User: The target is dihydrofolate reductase from Akkermansia glycaniphila.

Target sequence: MNQPRQYTAVVAMDENRAIGYKGDLPWHLPEDLKTFKRLTTGHPVLMGRLTYDSIGKPLPNRQNIVLSRDPAFRPEGVTVIRNLAELDALPLIDPEIMVIGGSKIFELMLPLMDKLWVSRIPGTHEADTWFPPFEQEYPDKKLETVGDGFELWQYKRA

Starting binder: MKRGFTEEDMEDVKKDVQIIVKLSKRPLDADEMLEIFLDYLRDDFGVSFTLSDDDIKKIKEVIEEVIEEKKQ

In silico complex, binder last:
Amino acid sequence: MNQPRQYTAVVAMDENRAIGYKGDLPWHLPEDLKTFKRLTTGHPVLMGRLTYDSIGKPLPNRQNIVLSRDPAFRPEGVTVIRNLAELDALPLIDPEIMVIGGSKIFELMLPLMDKLWVSRIPGTHEADTWFPPFEQEYPDKKLETVGDGFELWQYKRA
Amino acid sequence: MKRGFTEEDMEDVKKDVQIIVKLSKRPLDADEMLEIFLDYLRDDFGVSFTLSDDDIKKIKEVIEEVIEEKKQ
Repeated sequence: MNQPRQYTAVVAMDENRAIGYKGDLPWHLPEDLKTFKRLTTGHPVLMGRLTYDSIGKPLPNRQNIVLSRDPAFRPEGVTVIRNLAELDALPLIDPEIMVIGGSKIFELMLPLMDKLWVSRIPGTHEADTWFPPFEQEYPDKKLETVGDGFELWQYKRA
Repeated sequence: MKRGFTEEDMEDVKKDVQIIVKLSKRPLDADEMLEIFLDYLRDDFGVSFTLSDDDIKKIKEVIEEVIEEKKQ
């Protein structure tokens, strides 16, 4: 019996919701990278083209799905979809889809998100990309883990 | 890469809107959705679209049509 699909964001952000600068993370937090791996392994991961380019290759042990309208973009190990109907039709290895960025994909998918895993990083950083405002829409929050340089929070809709 | 916005691109937008409206966990405002799509289409990674005023009008009309169809 198939479980209904869920959309979950996995994102690290600073106090201004910064998530990136010039194609990289503004910080270096290895424990947060391990947390990201733990949360996403065994799941479909949905991302935009620029996030994929930043990673540089498919993430191991995950179903890598990239939303892109570039007809020349056909990397090995990645399922490329042109639109969300193709995602809806795609067989998934797990019904929980992890949405991993970037900012445009987060903004597009936010109305569909059931849950957000947010690594909250103290301070502010130089940035050119941000996560959309979310706390009013996801007011139910729970601290999950305190790590070195970040706190992992779970946010849910009321 | 910038390019013109075609009928195939509009069909992709319609399919995106249909899925979002179908699965949305909250009420959707057509003007809000238009802003999201304009931001996404102008800065889509690998391909950026040049959008005319007519393209923008048609995108808004598609959004409004899909939202209205959901109410029926």

Expert: All structures and binding outcomes here are a model's predictions, not experimental measurements.

User: What does V13->D + L28->Y do to the binder?

Expert: Binder V13 grazes target R69, and binder L28 rests on target P111. The mutant is far less likely to bind, by the model. It has no reliable placement, so contacts cannot explain the drop.

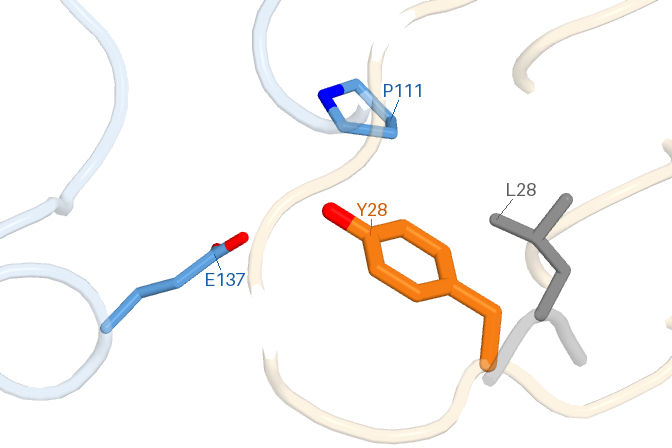
L28->Y overlaid on the earlier pose near target P111 and E137, with the old side chain gray, the new orange and the target blue. These views use one predicted model apiece and draw its polar contacts as dashes; the description keeps to bonds found in a majority of the models.

User: And D12->H + S24->D + D39->F + F45->Y?

Expert: D12 forms salt bridges with target R69 and R82, and D39 with target K104. S24 grazes target P111, while F45 meets target R49 and L50. Predicted binding becomes less likely. Those bridges disappear, a possible cause, although F39 still touches K104.

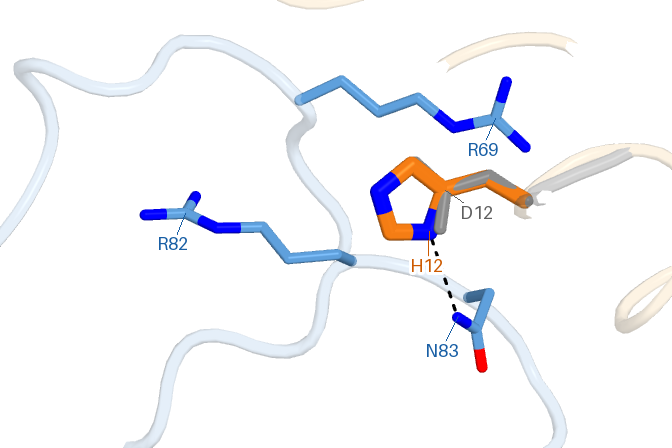
D12->H beside target R69, R82 and N83.

User: What about V13->T + I19->F?

Expert: V13 skims target R69, and I19 lies against target L84, A85 and D88. By the model, this mutant is more likely to bind, and it becomes the baseline. Along the first helix, T13 hydrogen-bonds to R69, while F19 extends to target Y7, L87 and L112. The ring probably fills this hydrophobic patch better, though either edit could be responsible.

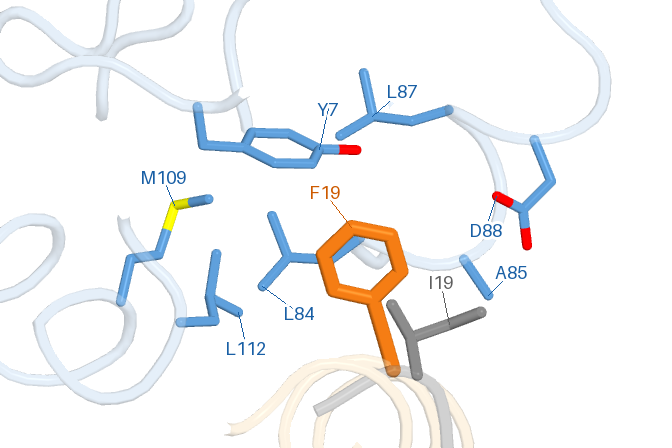
I19->F among target Y7, L84, L87 and L112.

User: Next, E8->Q + I20->R + D44->G + F45->Y?

Expert: E8 pairs with target R82, I20 touches target L84 and L108, and loop residues D44 and F45 meet target K104 and L67 through R69, respectively. The modelled chance of binding hardly moves. R20 hydrogen-bonds to target backbone and Y45 to R69, perhaps offsetting the lost charge pair. The baseline stays.

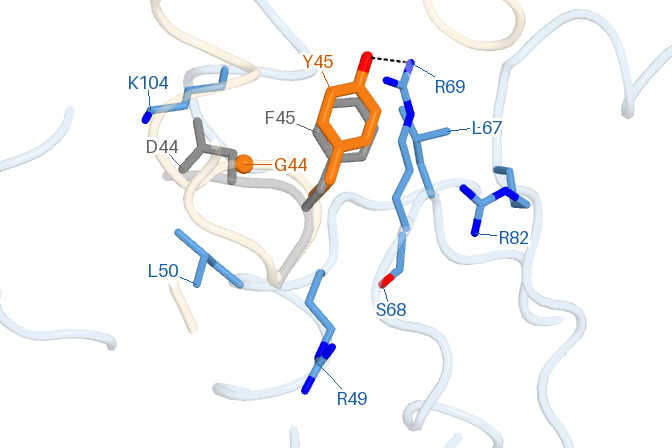
F45->Y + D44->G near target L67, R69 and K104.

User: How does S24->D + D39->F + D44->I + F45->R fare?

Expert: S24 brushes target P111, both aspartates touch target K104, and F45 follows target L67 through R69. The model finds it less likely to bind. R45 leaves that stretch for target K22. An earlier losing mutant also carries S24->D + D39->F, making that pair suspect.

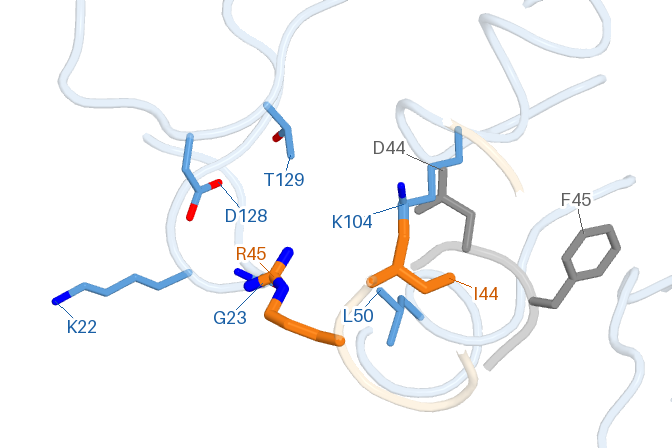
F45->R + D44->I near target K22, L50 and K104, with the old binder overlaid on the new pose.

User: And D12->N + L23->N?

Expert: D12 bonds with target R82 and N83, and L23 sits against target Y7 and L112. Binding is predicted to be about as likely, so neither edit is kept. N12 retains N83 and N23 retains L112, suggesting that the lost R82 bridges are dispensable.

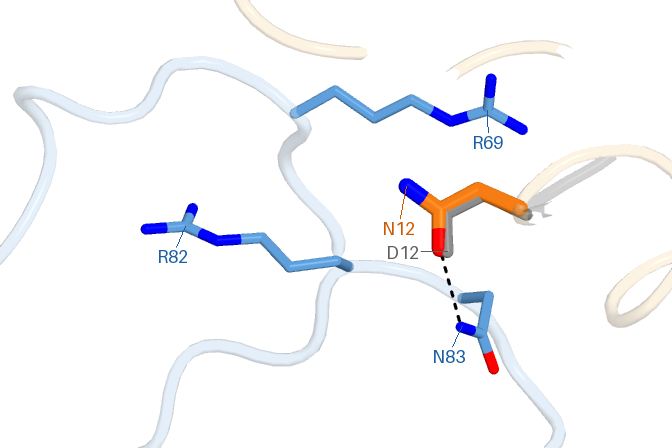
D12->N beside target R69, R82 and N83.

User: What happens with F19->H + F49->W?

Expert: F19 occupies the hydrophobic patch, and F49, on a strand, leans on target R69. This one is less likely to bind, by the model. W49 keeps its contact, while H19 hydrogen-bonds to target Y7 but loses target L87 and L112. A smaller, polar ring probably suits those leucines poorly.

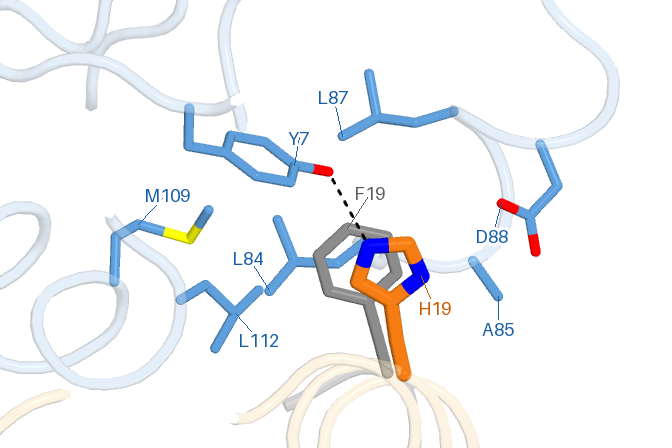
F19->H among target Y7, L84, L87 and L112.

User: Then I20->K + R26->H + L41->I + F45->M?

Expert: I20 touches target L84 and L108, R26 pairs with target E137, and L41 and F45 border target R69. The predicted likelihood of binding falls. K20 turns to target backbone, H26 loses E137, and binder K25 releases target P111, L112 and D114. Loosening that loop may be the cost.

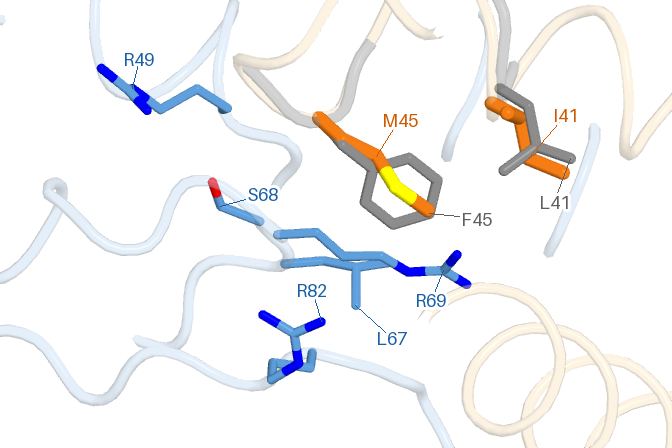
F45->M + L41->I near target L67, S68 and R69.

User: What of D12->N + D44->L?

Expert: D12 pairs with target R82, and D44 touches target K104. The model sees little change in the chance of binding, and the baseline holds. N12 keeps its bond to target N83, while L44 settles along target L67 through R69, apparently an even trade.

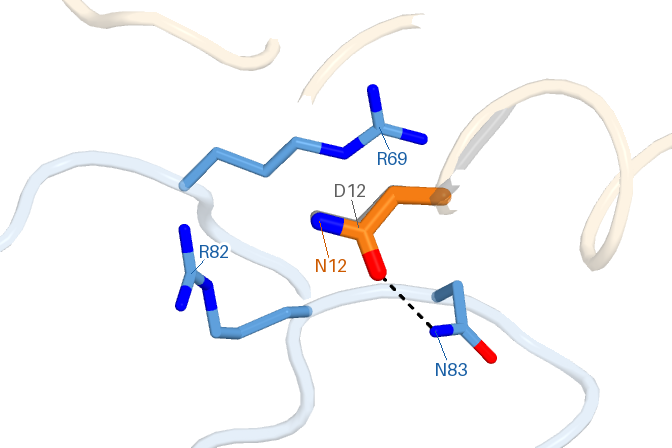
D12->N with target R69, R82 and N83.

User: And L23->R + R26->F?

Expert: L23 contacts target Y7 and L112, and R26 contacts target P111 and E137. By the model, binding is about equally likely, leaving the baseline unchanged. R23 forms a salt bridge with target D88, and F26 spreads onto target L110, Y138 and R157, possibly compensating for the lost E137 bridge.

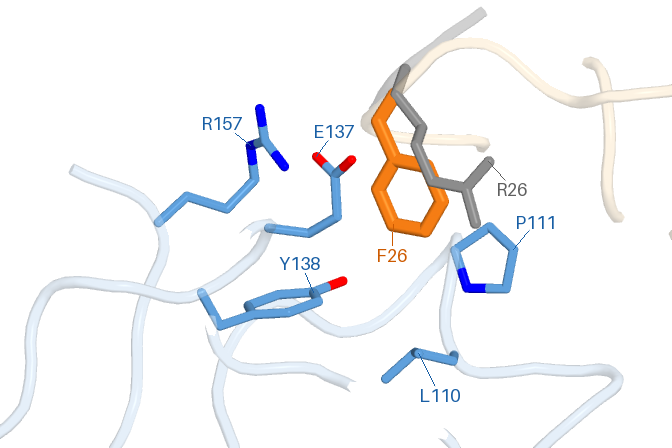
R26->F against target P111, E137, Y138 and R157.

User: How about F5->E + K25->L?

Expert: F5 grazes target R69. K25 lies on target L112 and R157 and pairs with target D114. The mutant is predicted to be far less likely to bind. E5 makes no lasting contact, and L25 keeps the packing but cannot form the salt bridge. That charge may matter, though losing F5 could also disturb the binder's fold.

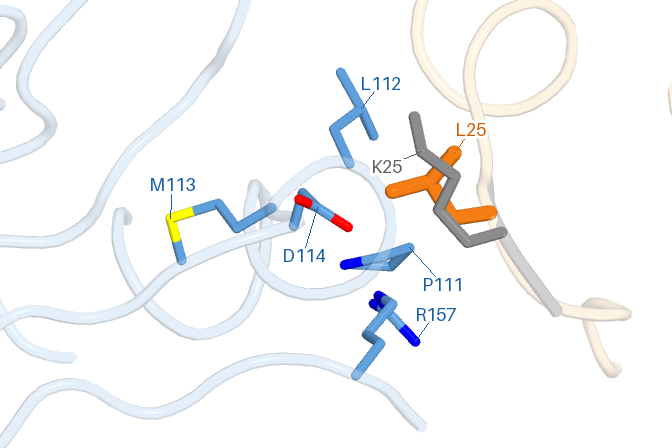
K25->L near target P111, D114 and R157.

User: What does D9->Q + D16->I give?

Expert: D9 bonds with target R69 and R82, while D16 pairs with R69 and hydrogen-bonds to the backbone of target L84. Binding is less likely, according to the model. Q9 disengages, and I16 only rests against target N83 and L84. An aliphatic side chain cannot replace those polar bonds, which plausibly contributes.

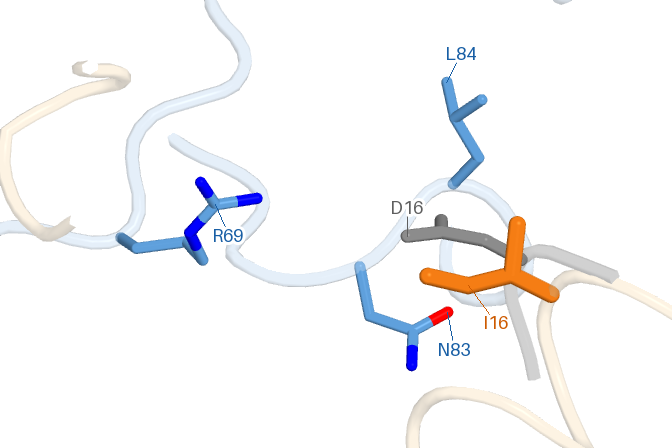
D16->I beside target R69, N83 and L84.

User: And D12->F + D43->S?

Expert: D12 bonds with target R82 and N83, and D43 just reaches target L50. The modelled likelihood of binding stays level, so the baseline remains. F12 lies against target R69, R82 and N83, perhaps replacing polar bonds with packing, while S43 stays peripheral.

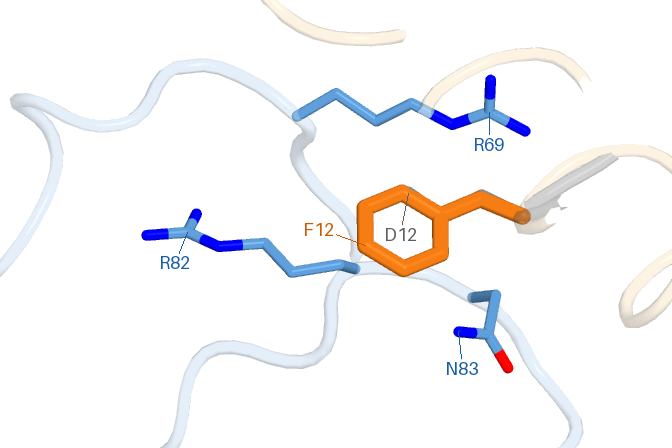
D12->F against target R69, R82 and N83.

User: What about E8->M + F45->K?

Expert: E8 pairs with target R82, and F45 runs along target L67 through R69. This mutant is about as likely to bind, by the model, and is not adopted. M8 loses the bridge and K45 moves to target L50, so neither original side chain seems essential.

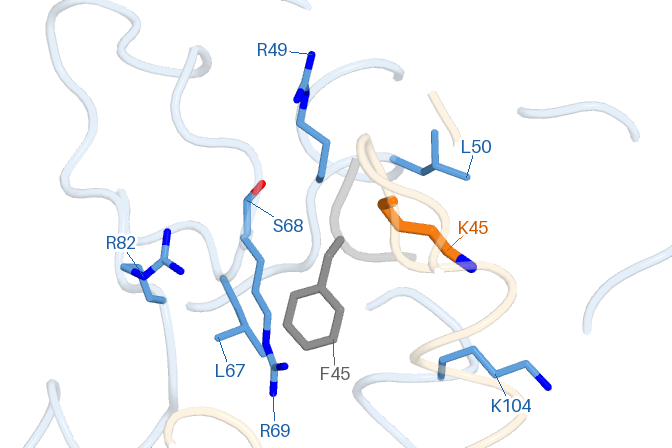
F45->K near target L50, L67 and R69.

User: How does D12->N + L23->N + D43->S + F45->L do?

Expert: D12 bonds with target R82 and N83, L23 touches target Y7 and L112, D43 skims target L50, and F45 lines target L67 through R69. The model makes it more likely to bind, and all four edits enter the baseline. L45 preserves the hydrogen bonds to target S68 and R69, and binder D44 gains a backbone bond to target R49. The other three edits appear in neutral mutants, so leucine may help the loop settle, but nothing isolates it.

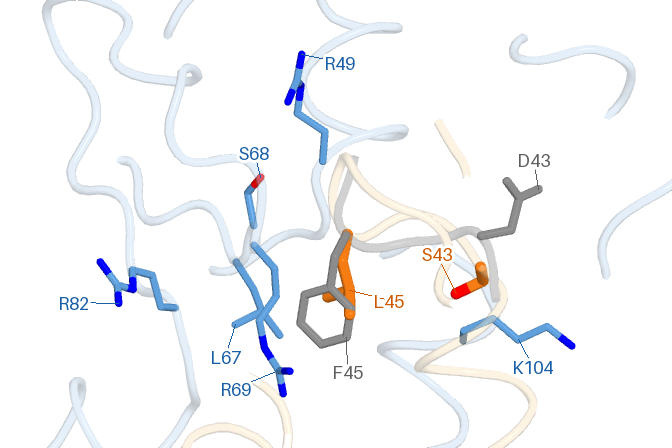
F45->L + D43->S near target R49, L67, R69 and K104.

User: And E7->P + L38->I?

Expert: Neither helical residue has a lasting target contact. Predicted binding is about as likely as before, and the baseline stands. The replacements also stay off the target, probably explaining the indifference.

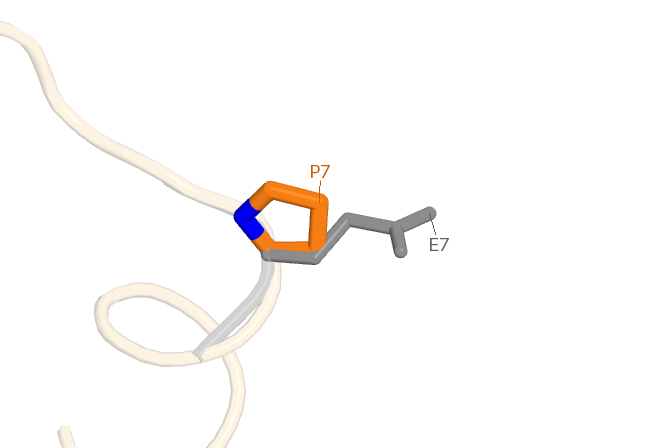
E7->P, with no target residue near enough to draw.

User: What about F19->Y + K25->A + F37->M + L41->Q?

Expert: F19 fills the hydrophobic patch, K25 pairs with target D114, F37 rests on target L108, and L41 brushes target R69. It is less likely to bind, by the model. Y19 keeps its packing and hydrogen-bonds to target Y7, but A25 loses the bridge, M37 scarcely reaches L108, and Q41 disengages. This again suggests that K25 matters, without isolating it.

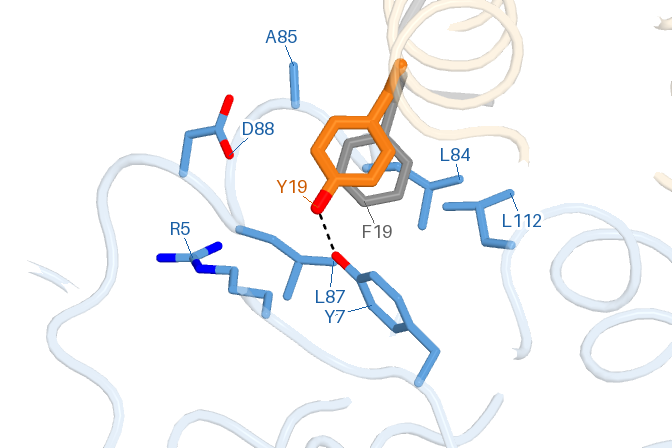
F19->Y among target Y7, L84, L87 and L112.

User: Which design comes out best, and what does this target want?

Expert: The best predicted design carries D12->N + V13->T + I19->F + L23->N + D43->S + F45->L. It is more likely to bind than the start, by the model, with a confidently predicted interface.

Final sequence: MKRGFTEEDMENTKKDVQFIVKNSKRPLDADEMLEIFLDYLRSDLGVSFTLSDDDIKKIKEVIEEVIEEKKQ

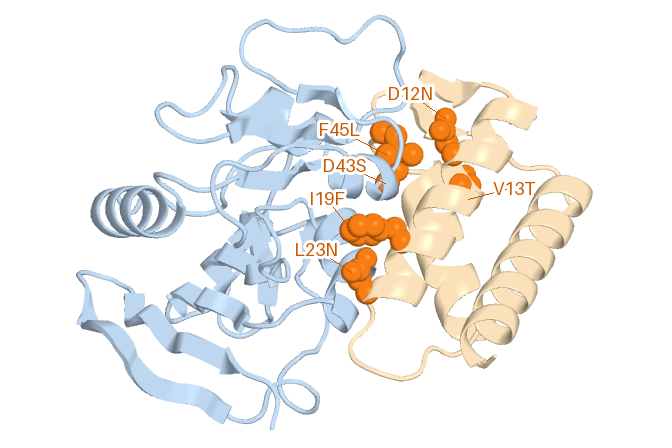
The final complex, with the target pale blue, the binder pale orange and changed side chains as orange spheres.

The predictions favor a hydrophobic center, with binder F19 against target Y7, L84, L87 and L112, and binder I20, I36, F37 and Y40 around target L108. Beside it, they favor polar partners: a hydroxyl at binder position 13 and an acid at 16 for target R69, and lysine at 25 for target D114. Leucine suits position 45, whose backbone bonds to target S68 and R69, although other side chains are tolerated.

Binder positions 8, 12, 23 and 43 appear flexible, and salt bridges to target R82 seem optional. The predictions discourage histidine at 19, removing the charge at 16 or 25, and the pairs V13->D + L28->Y and S24->D + D39->F. Because every mutant combines edits, these single-position preferences remain inferences.